Substitutions in a nanobody against a DUF4399 domain-containing protein

Target, a DUF4399 domain-containing protein: MLKATILTASLSAFALPAFADNHDHGDQMAMRTPAPEGAEVYLISPADGATVSNPMTFRFGARGIGIAPAGIDASDTGHHHLLINVDPEEVDFSQSLPSDDRHRHFGGGQTEATLELPAGTHTFMLVMGDHFHIPHDPPIMSQPITVTVE

Starting nanobody: EVQLVESGGGLVQPGGSLTLSCAASGFTFSRKRMAWYRQAPGKKRELVAGISISGGTKYMDSVKGRFTISRDNAKNSVYLQMNSLRAEDTAVYYCATEIPIPPNDPDSWTQILWGQGTLVTVSS

Predicted starting complex, target first:
């Protein structure tokens, strides 16, 4: 589809074979929650490059969005999800985030957590999810950090 | 003990209907969101429909208008009414909620709890 470059300046109005191609991917949720303008999430601690020992404590930050437990449908709210050793490119932002050892849901609205992890180097990233654990549109996510656990 | 028990699956022809039920116990049902997920052979488990504490709902694109999720807090039950079924709806359907890990520790992270699933087969 290199002629799609025929981007007709205006050119974007192609009948899209991409719609047909999208049939090969997983089904999307019908309506994602809009992200509030300027919403941010970030790890307050640990810092990128830190060395820590178990048990390790995370502190989650948010700006421009309120924190609500899962299942509470309130405007401009969400709750933190901690992704552990997950490449951002692996994440399907159009569906409910998985719940497993690498995708930790903080669905009680808590903004601190204490975890034990195997010794070694780990990456961490935060993603905000709505009341059904679906990332906002556009996604509200932090930069990944790398932490060494001893 | 927290439990979710699904029922109502079966074999149905395209265009047919089924109602799935999920009985929940071991937690305060009215304070938890409930959801239905499904997993087709060779596919990842995906959210089909969710119902919030206040009764608001969300659906995946391919089922909106055909499926209806509902809850009955007095019976600790959640339902999925499935109409106009298609072959691509064939899957094991799972009722879901969330609990802390470990249970009842509000400072721990939350895990999505699944029932054992109920098989829906849509074929002519």
């Amino acid at each position: 589809m290199l002629k799609a470059t025929i981007l007709t300046a205006s050119l974007s109005a192609f009948a899209l074979p991409a719609f047909a191609d999208n049939h090969d991917h997983g089904d999307q949720m019908a309506m994602r929650t809009p992200a509030p303008e300027g919403a941010e999430v970030y790890l307050i601690s640990p810092a990128d490059g830190a060395t820590v020992s178990n048990p390790m404590t995370f502190r989650f930050g948010a700006r421009g969005i309120g924190i609500a437990p899962a299942g509470i449908d309130a405007s401009d709210t969400g709750h933190h999800h901690l992704l552990i050793n997950v490449d951002p490119e692996e994440v399907d932002f159009s569906q409910s985030l998985p719940s497993d050892d690498r995708h930790r849901h903080f669905g009680g609205g808590q903004t601190e957590a204490t975890l034990e992890l195997p010794a070694g180097t780990h990456t961490f990233m935060l993603v905000m999810g709505d009341h059904f654990h679906i990332p906002h549109d556009p996604p509200i996510m932090s930069q990944p950090i790398t932490v060494t656990v001893e | 003990e927290v439990q979710l028990v699904e029922s109502g699956g079966g074999l149905v022809q395209p265009g047919g209907s089924l109602t799935l039920s999920c009985a929940a116990s071991g937690f305060t049902f009215s304070r938890k969101r409930m959801a239905w997920y499904r997993q087709a052979p060779g596919k990842k488990r995906e959210l089909v429909a969710g119902i919030s504490i206040s009764g608001g709902t969300k659906y995946m694109d391919s089922v909106k208008g055909r499926f209806t999720i509902s809850r009955d807090n007095a019976k600790n039950s959640v339902y999925l009414q499935m109409n106009s079924l298609r072959a691509e709806d064939t899957a094991v359907y799972y009722c879901a909620t969330e609990i802390p890990i470990p249970p009842n520790d509000p400072d721990s992270w939350t895990q999505i709890l699944w029932g054992q699933g109920t098989l829906v087969t849509v074929s002519s």

The site consisted mostly of target loops, spanning residues 27–33, 70–73, 95–110 and 130–134, with Arg104 and His105 in a strand. The nanobody's CDR1 and CDR2 met the surface around target Gly71 and Phe132, its CDR3 ran alongside target His105, and its framework covered target Ser96.

Structures and effects on binding were computed rather than measured, with each outcome reflecting a structure prediction model's assessment of the interface. Each design was made from and compared with the best so far, called the reference, which was initially the starting nanobody. All substitutions were in the binder, and numbering was sequential along each chain rather than by an antibody scheme.

1. Changing isoleucine 51 to methionine in CDR2 gave a poorer predicted binder. Both side chains only grazed target Phe132, while framework Leu47 exchanged its contact with target Ser96 for one with Met31. These small differences did not clearly explain the result.

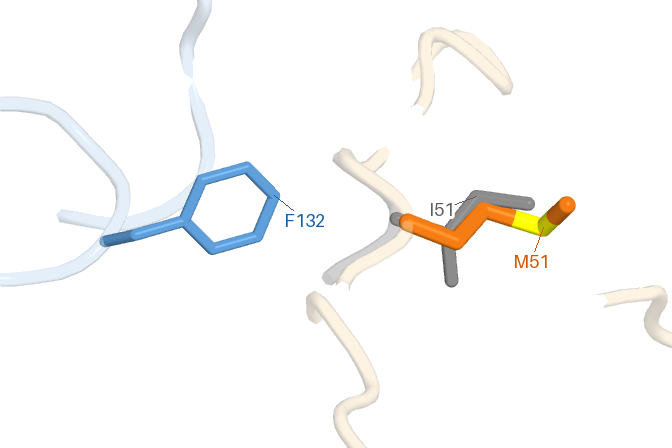
Isoleucine 51 to methionine, with the old side chain in gray, the new one in orange and target Phe132 in blue. Each close-up shows one of several predicted models, with close polar atoms joined by dashes; some don't hold up in repeat predictions, and the text doesn't count them.

2. A design combining proline 103 to glutamate and tryptophan 109 to glutamine, both in CDR3, was a poorer predicted binder. Position 103 made no lasting contact in either form. Trp109 had rested against target Asp100, Arg104 and Phe106, and the smaller glutamine kept only the latter two, making position 109 the likelier cause.

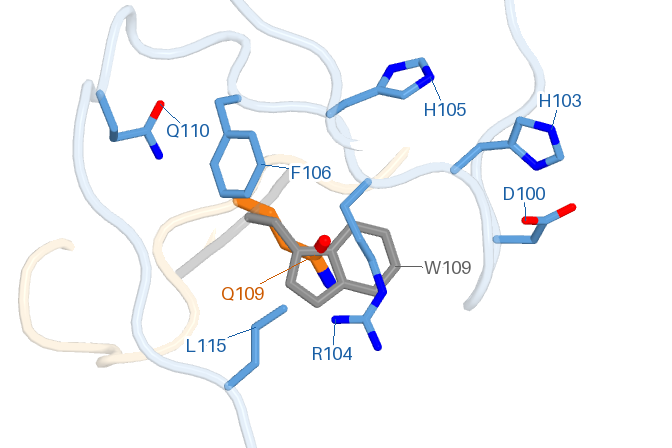
Tryptophan 109 to glutamine, near target Asp100, Arg104 and Phe106.

3. With tryptophan 109 to glutamine and isoleucine 112 to methionine in CDR3, the nanobody was a poorer predicted binder. Gln109 hydrogen-bonded to target Arg104 and stayed against Phe106, but lost Asp100. Ile112 had packed against target Ser99 and His105 and bonded to Ser99 through its backbone, whereas methionine scarcely reached that serine. Binder Thr110 also lost a hydrogen bond to the target His105 backbone, suggesting a looser fit of the loop.

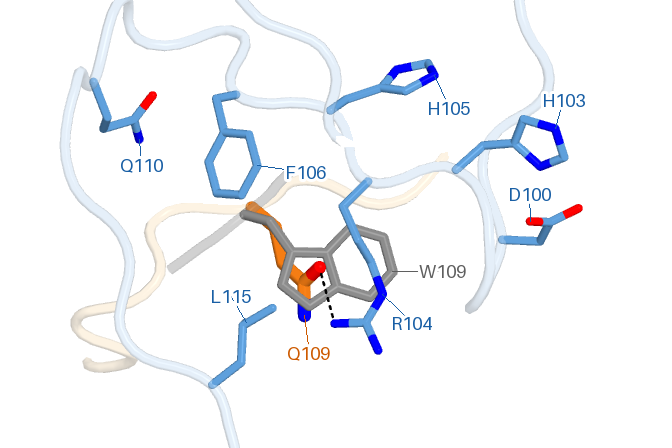
Tryptophan 109 to glutamine, with target Arg104, His105 and Phe106.

4. The CDR2 substitution tyrosine 59 to valine produced a far poorer predicted binder. Tyr59 had shared a backbone hydrogen bond with target Ala30, and the variant could not be placed reliably on the target. Valine can form the same bond, so that contact alone did not account for the decline.

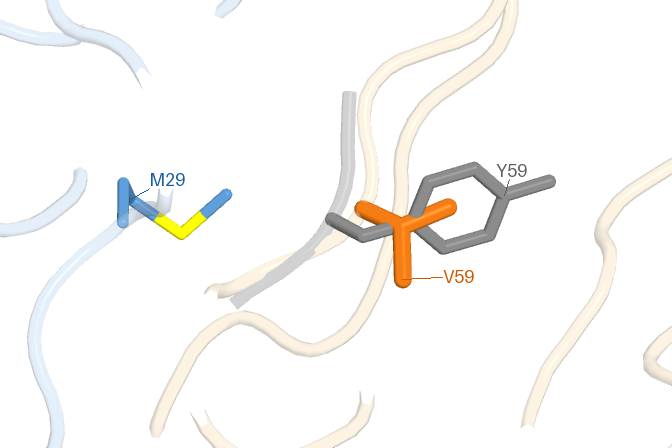
Tyrosine 59 to valine, overlaid on the reference pose beside target Met29.

5. Changing proline 102 to aspartate in CDR3 gave a better predicted binder, which became the reference. Neither residue held a steady contact with the target, but binder Ser52 and Ser54 in CDR2 gained hydrogen bonds to target Asp73. The effect was presumably indirect, perhaps arising from release of proline's constraint on the backbone.

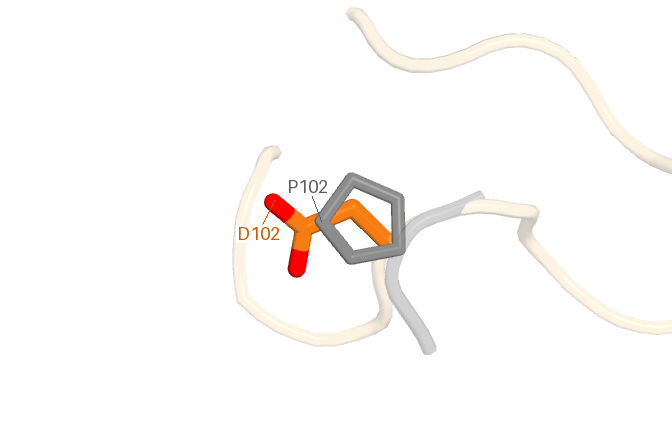
Proline 102 to aspartate, with no target residue near enough to be drawn.

6. Lysine 58 to leucine in CDR2, together with threonine 110 to tyrosine in CDR3, yielded a much poorer predicted binder. Lys58 had formed a salt bridge with target Asp130, hydrogen-bonded to Thr33 and the Met31 backbone, and lain against Phe132. Thr110 had bonded to the target His105 backbone. No dependable pose emerged. Leucine lacks lysine's charged amine and tyrosine is much bulkier than threonine, so either could have been responsible.

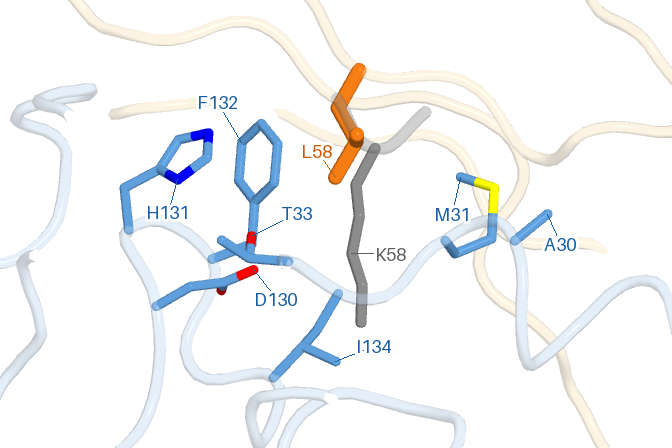
Lysine 58 to leucine, among target Met31, Thr33, Asp130 and Phe132.

7. The design carrying lysine 58 to phenylalanine in CDR2, with proline 106 to serine and tryptophan 109 to arginine in CDR3, was a far poorer predicted binder. Its placement was uncertain. Pro106 had only brushed target Gln110, so the more plausible causes were removal of the salt bridge to target Asp130 and a new positive charge beside target Arg104.

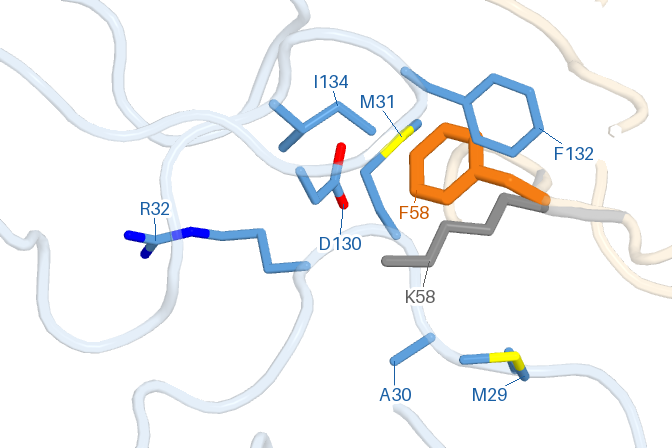
Lysine 58 to phenylalanine, overlaid on the reference pose near target Met31, Asp130 and Phe132.

8. Pairing serine 52 to methionine in CDR2 with glutamate 98 to leucine in CDR3 made a much poorer predicted binder. Ser52 had hydrogen-bonded to target Asp73, and Glu98 to target His133. The variant had no well-defined pose, possibly because these polar partners now faced hydrophobic side chains.

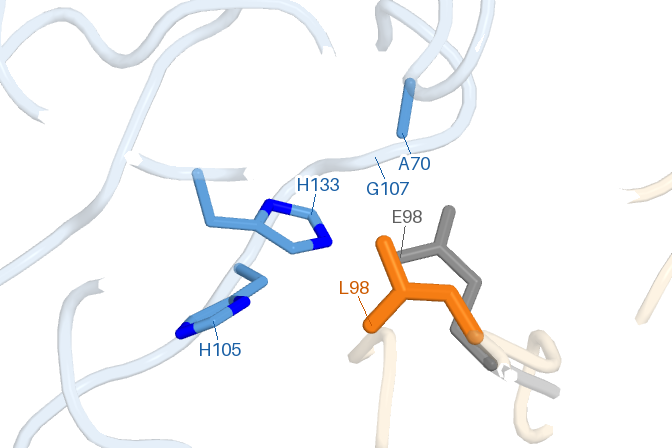
Glutamate 98 to leucine, overlaid on the reference pose near target His105 and His133.

9. Lysine 58 to isoleucine in CDR2 and aspartate 107 to arginine in CDR3 resulted in a far poorer predicted binder. Ile58 lay against target Met29 and Phe132 but made none of lysine's polar bonds. Arg107 touched target Glu112, whereas aspartate had skimmed Phe106 and Gln110. The nanobody shifted, and its Ser52 lost the hydrogen bond to target Asp73. Hydrophobic contact alone appeared insufficient at position 58, although that substitution was not isolated.

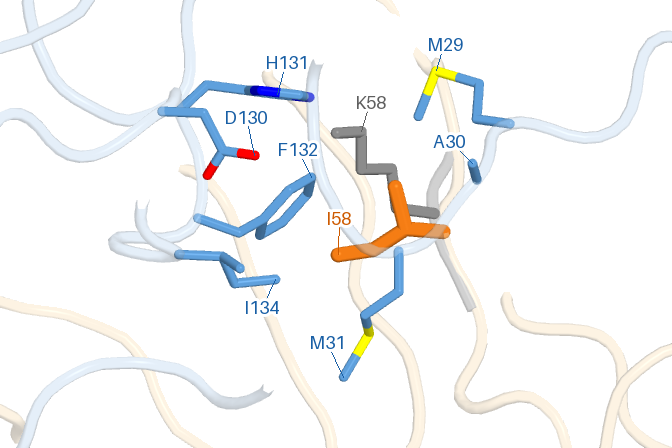
Lysine 58 to isoleucine, with target Met29, Asp130 and Phe132.

10. When glycine 50 to glutamate in CDR2 accompanied aspartate 107 to glutamate and isoleucine 112 to methionine in CDR3, the design was a much poorer predicted binder. It could not be positioned with confidence. Gly50 had lightly touched target Phe132, Asp107 had made only glancing contacts, and Ile112 had held target Ser99. Crowding at position 50 or a poorer fit at 112 may have contributed.

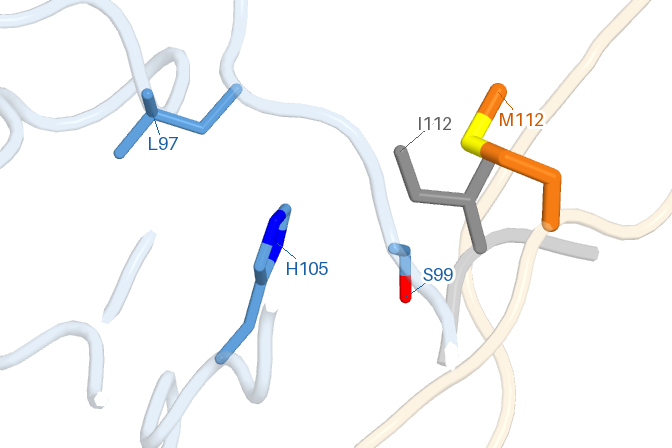
Isoleucine 112 to methionine, near target Leu97, Ser99 and His105.

11. Serine 54 to lysine in CDR2 gave a comparable predicted binder, and the reference was kept. Lys54 found no stable partner, and the hydrogen bonds from binder positions 52 and 54 to target Asp73 both disappeared. Those bonds therefore seemed dispensable here, and were a doubtful explanation for the gain in design 5.

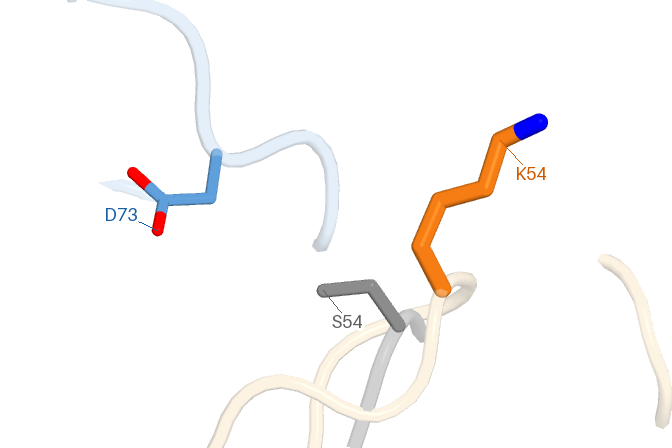
Serine 54 to lysine, beside target Asp73.

12. Combining lysine 58 to glycine in CDR2 with serine 108 to histidine and tryptophan 109 to aspartate in CDR3 led to a far poorer predicted binder. Its pose was unresolved. Glycine removed the side chain that had reached target Asp130, and aspartate offered much less surface than tryptophan to target Arg104 and Phe106. Ser108 had bonded to target Gln110 through its backbone, so its replacement may have mattered less.

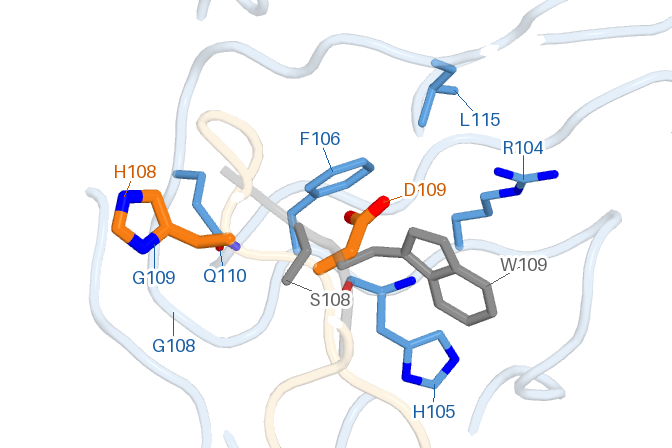
Tryptophan 109 to aspartate and serine 108 to histidine, overlaid on the reference pose near target Arg104, Phe106 and Gln110.

13. A CDR2 bearing glycine 50 to asparagine, serine 52 to tyrosine and isoleucine 53 to threonine made the nanobody a much poorer predicted binder. In the reference, Gly50 had bordered target Phe132, Ser52 had bonded to target Asp73, and Ile53 had covered target Gly71 and Ile72. No reliable complex was obtained. Added bulk at positions 50 and 52 and reduced hydrophobic surface at 53 were possible causes.

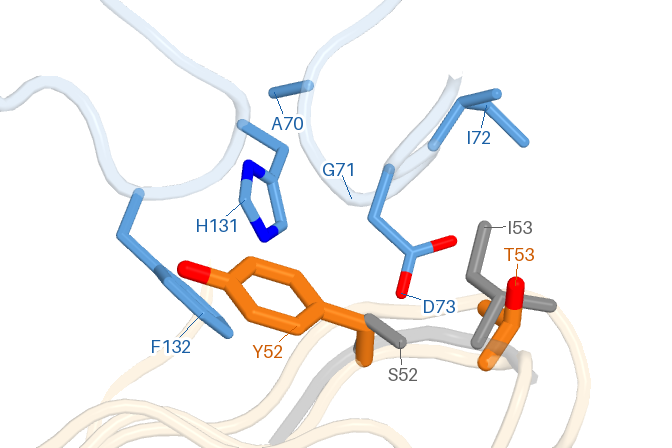
Serine 52 to tyrosine and isoleucine 53 to threonine, overlaid on the reference pose near target Gly71, Ile72 and Asp73.

14. Arginine 33 to glutamate in CDR1, with serine 52 to threonine and glycine 56 to arginine in CDR2, produced a better predicted binder, and all three were carried forward. Glu33 lost arginine's hydrogen bond to target His133 but added Ala70 to its contacts with Gly71 and Phe132. Thr52 kept the bond to target Asp73 and, being a methyl group larger, also reached His131 and Phe132. Arg56 lay across target Asp27, Met29 and Asp73, a largely acidic patch suited to its charge, where glycine had made little contact. The pose shifted, pairing the backbone of binder Thr57 with target Asp27 and Met29, while binder Glu98 lost its bond to target His133. No single substitution could be credited.

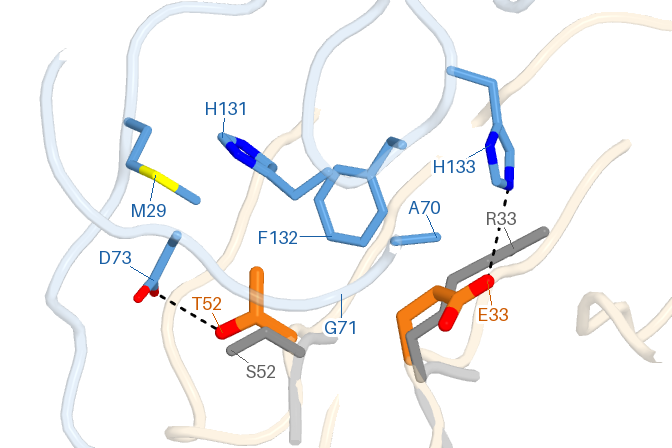
Arginine 33 to glutamate and serine 52 to threonine, among target Ala70, Gly71, Asp73 and Phe132.

15. The design with lysine 58 to threonine in CDR2, plus glutamate 98 to isoleucine and threonine 110 to glutamine in CDR3, was a poorer predicted binder than the new reference. Of lysine's extensive network, Thr58 retained only the contact with target Phe132. Ile98 stayed against target His105 and His133 without glutamate's hydrogen bond to His105, while Gln110 preserved the backbone pairing with that residue. The nanobody moved, and its Thr52 separated from target Asp73. The polar bonds lost at positions 58 and 98 were a likely cost.

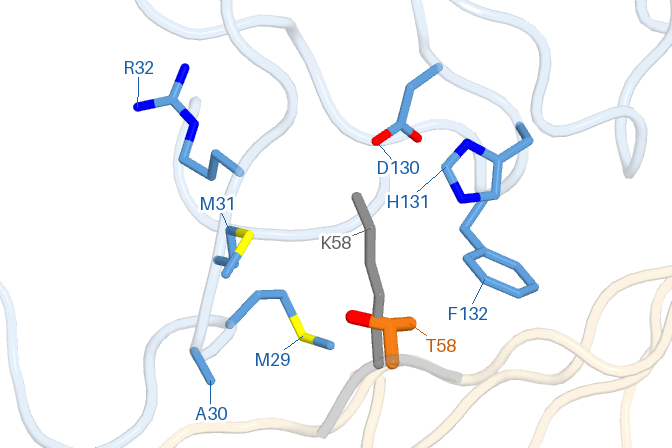
Lysine 58 to threonine, near target Met31, Asp130, His131 and Phe132.

16. Introducing glycine 50 to glutamate in CDR2 and isoleucine 112 to histidine in CDR3 gave a far poorer predicted binder. Glu50 pressed against target Phe132, which glycine had only grazed. His112 gave up isoleucine's hold on target Ser99 and His105, merely brushing Leu97 and Ser99. In the altered pose, binder Leu47 and Thr52 lost their bonds to target Gln95 and Asp73, respectively. As in designs 10 and 13, there may have been too little room for a side chain at position 50.

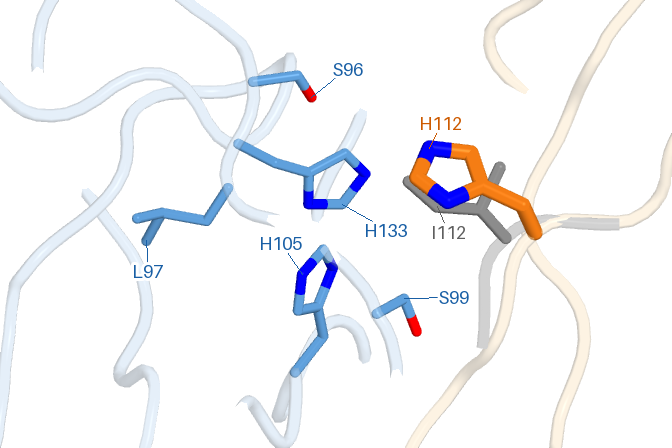
Isoleucine 112 to histidine, with target Leu97, Ser99 and His105.

17. With glutamate 33 to tyrosine in CDR1 and tryptophan 109 to glutamate in CDR3, the design was a better predicted binder and became the reference. Tyr33 kept the contacts with target Ala70, Gly71 and Phe132 and added packing and a hydrogen bond to His133. Glu109 remained against target Phe106 and replaced tryptophan's packing against Arg104 with a salt bridge, which the neutral glutamine of designs 2 and 3 could not form. Binder Glu98 regained its bond to target His133, which binder Ile112 now also touched. Either substitution, or both, could have supplied the gain.

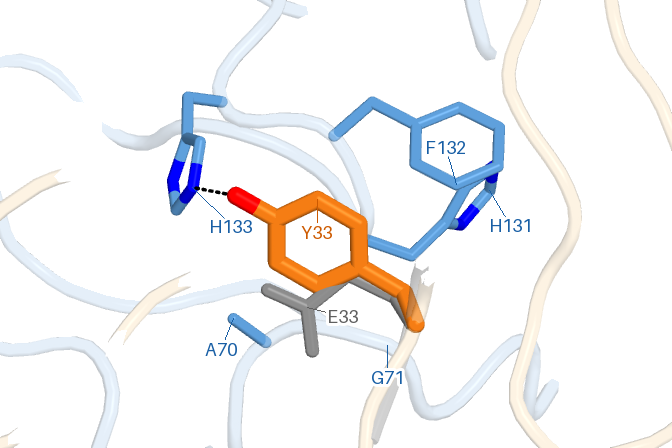
Glutamate 33 to tyrosine, with the earlier binder overlaid on the new pose near target Ala70, Gly71, Phe132 and His133.

Design 17 ranked highest overall and was a far better predicted binder than the starting nanobody, with a confidently modelled interface. It differed from the start by carrying Tyr33, Thr52, Arg56, Asp102 and Glu109.

Final nanobody: EVQLVESGGGLVQPGGSLTLSCAASGFTFSRKYMAWYRQAPGKKRELVAGITISGRTKYMDSVKGRFTISRDNAKNSVYLQMNSLRAEDTAVYYCATEIPIDPNDPDSETQILWGQGTLVTVSS

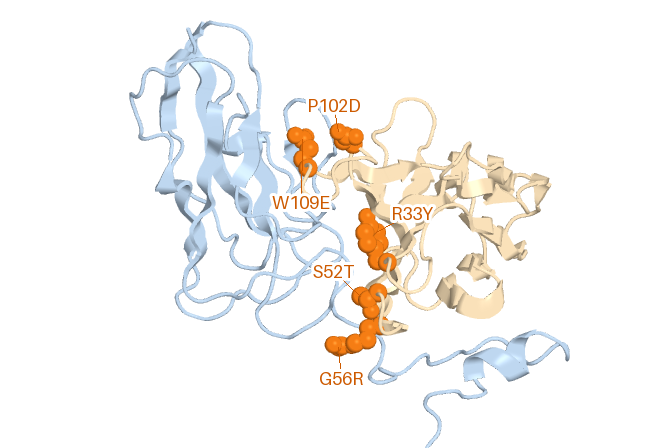
The final complex, with the target in pale blue, the binder in pale orange and side chains that differ from the start as orange spheres.

The predictions favored a binder that surrounded target Phe132 and His133 while pairing with the site's charges. In CDR1 and CDR2, this meant lysine at 58 reaching target Asp130, an aromatic hydrogen-bonding residue at 33, a small hydroxyl-bearing residue at 52, hydrophobic isoleucine at 53 and arginine at 56. In CDR3, they favored aspartate over proline at 102, glutamate at 98 beside the target histidines, glutamate at 109 opposite target Arg104, threonine at 110 along the target His105 backbone, and isoleucine at 112 against target Ser99. Framework Tyr37 and Leu47 completed the interface around target Ser96.

The predictions disfavored methionine at 51 and valine at 59, each tested alone. They also disfavored every design that replaced binder Lys58, Gly50 or Ile112, put a bulky residue at 52, or made position 98 hydrophobic. These patterns, like most of the favorable ones, came from combined substitutions and were less certain for any single position.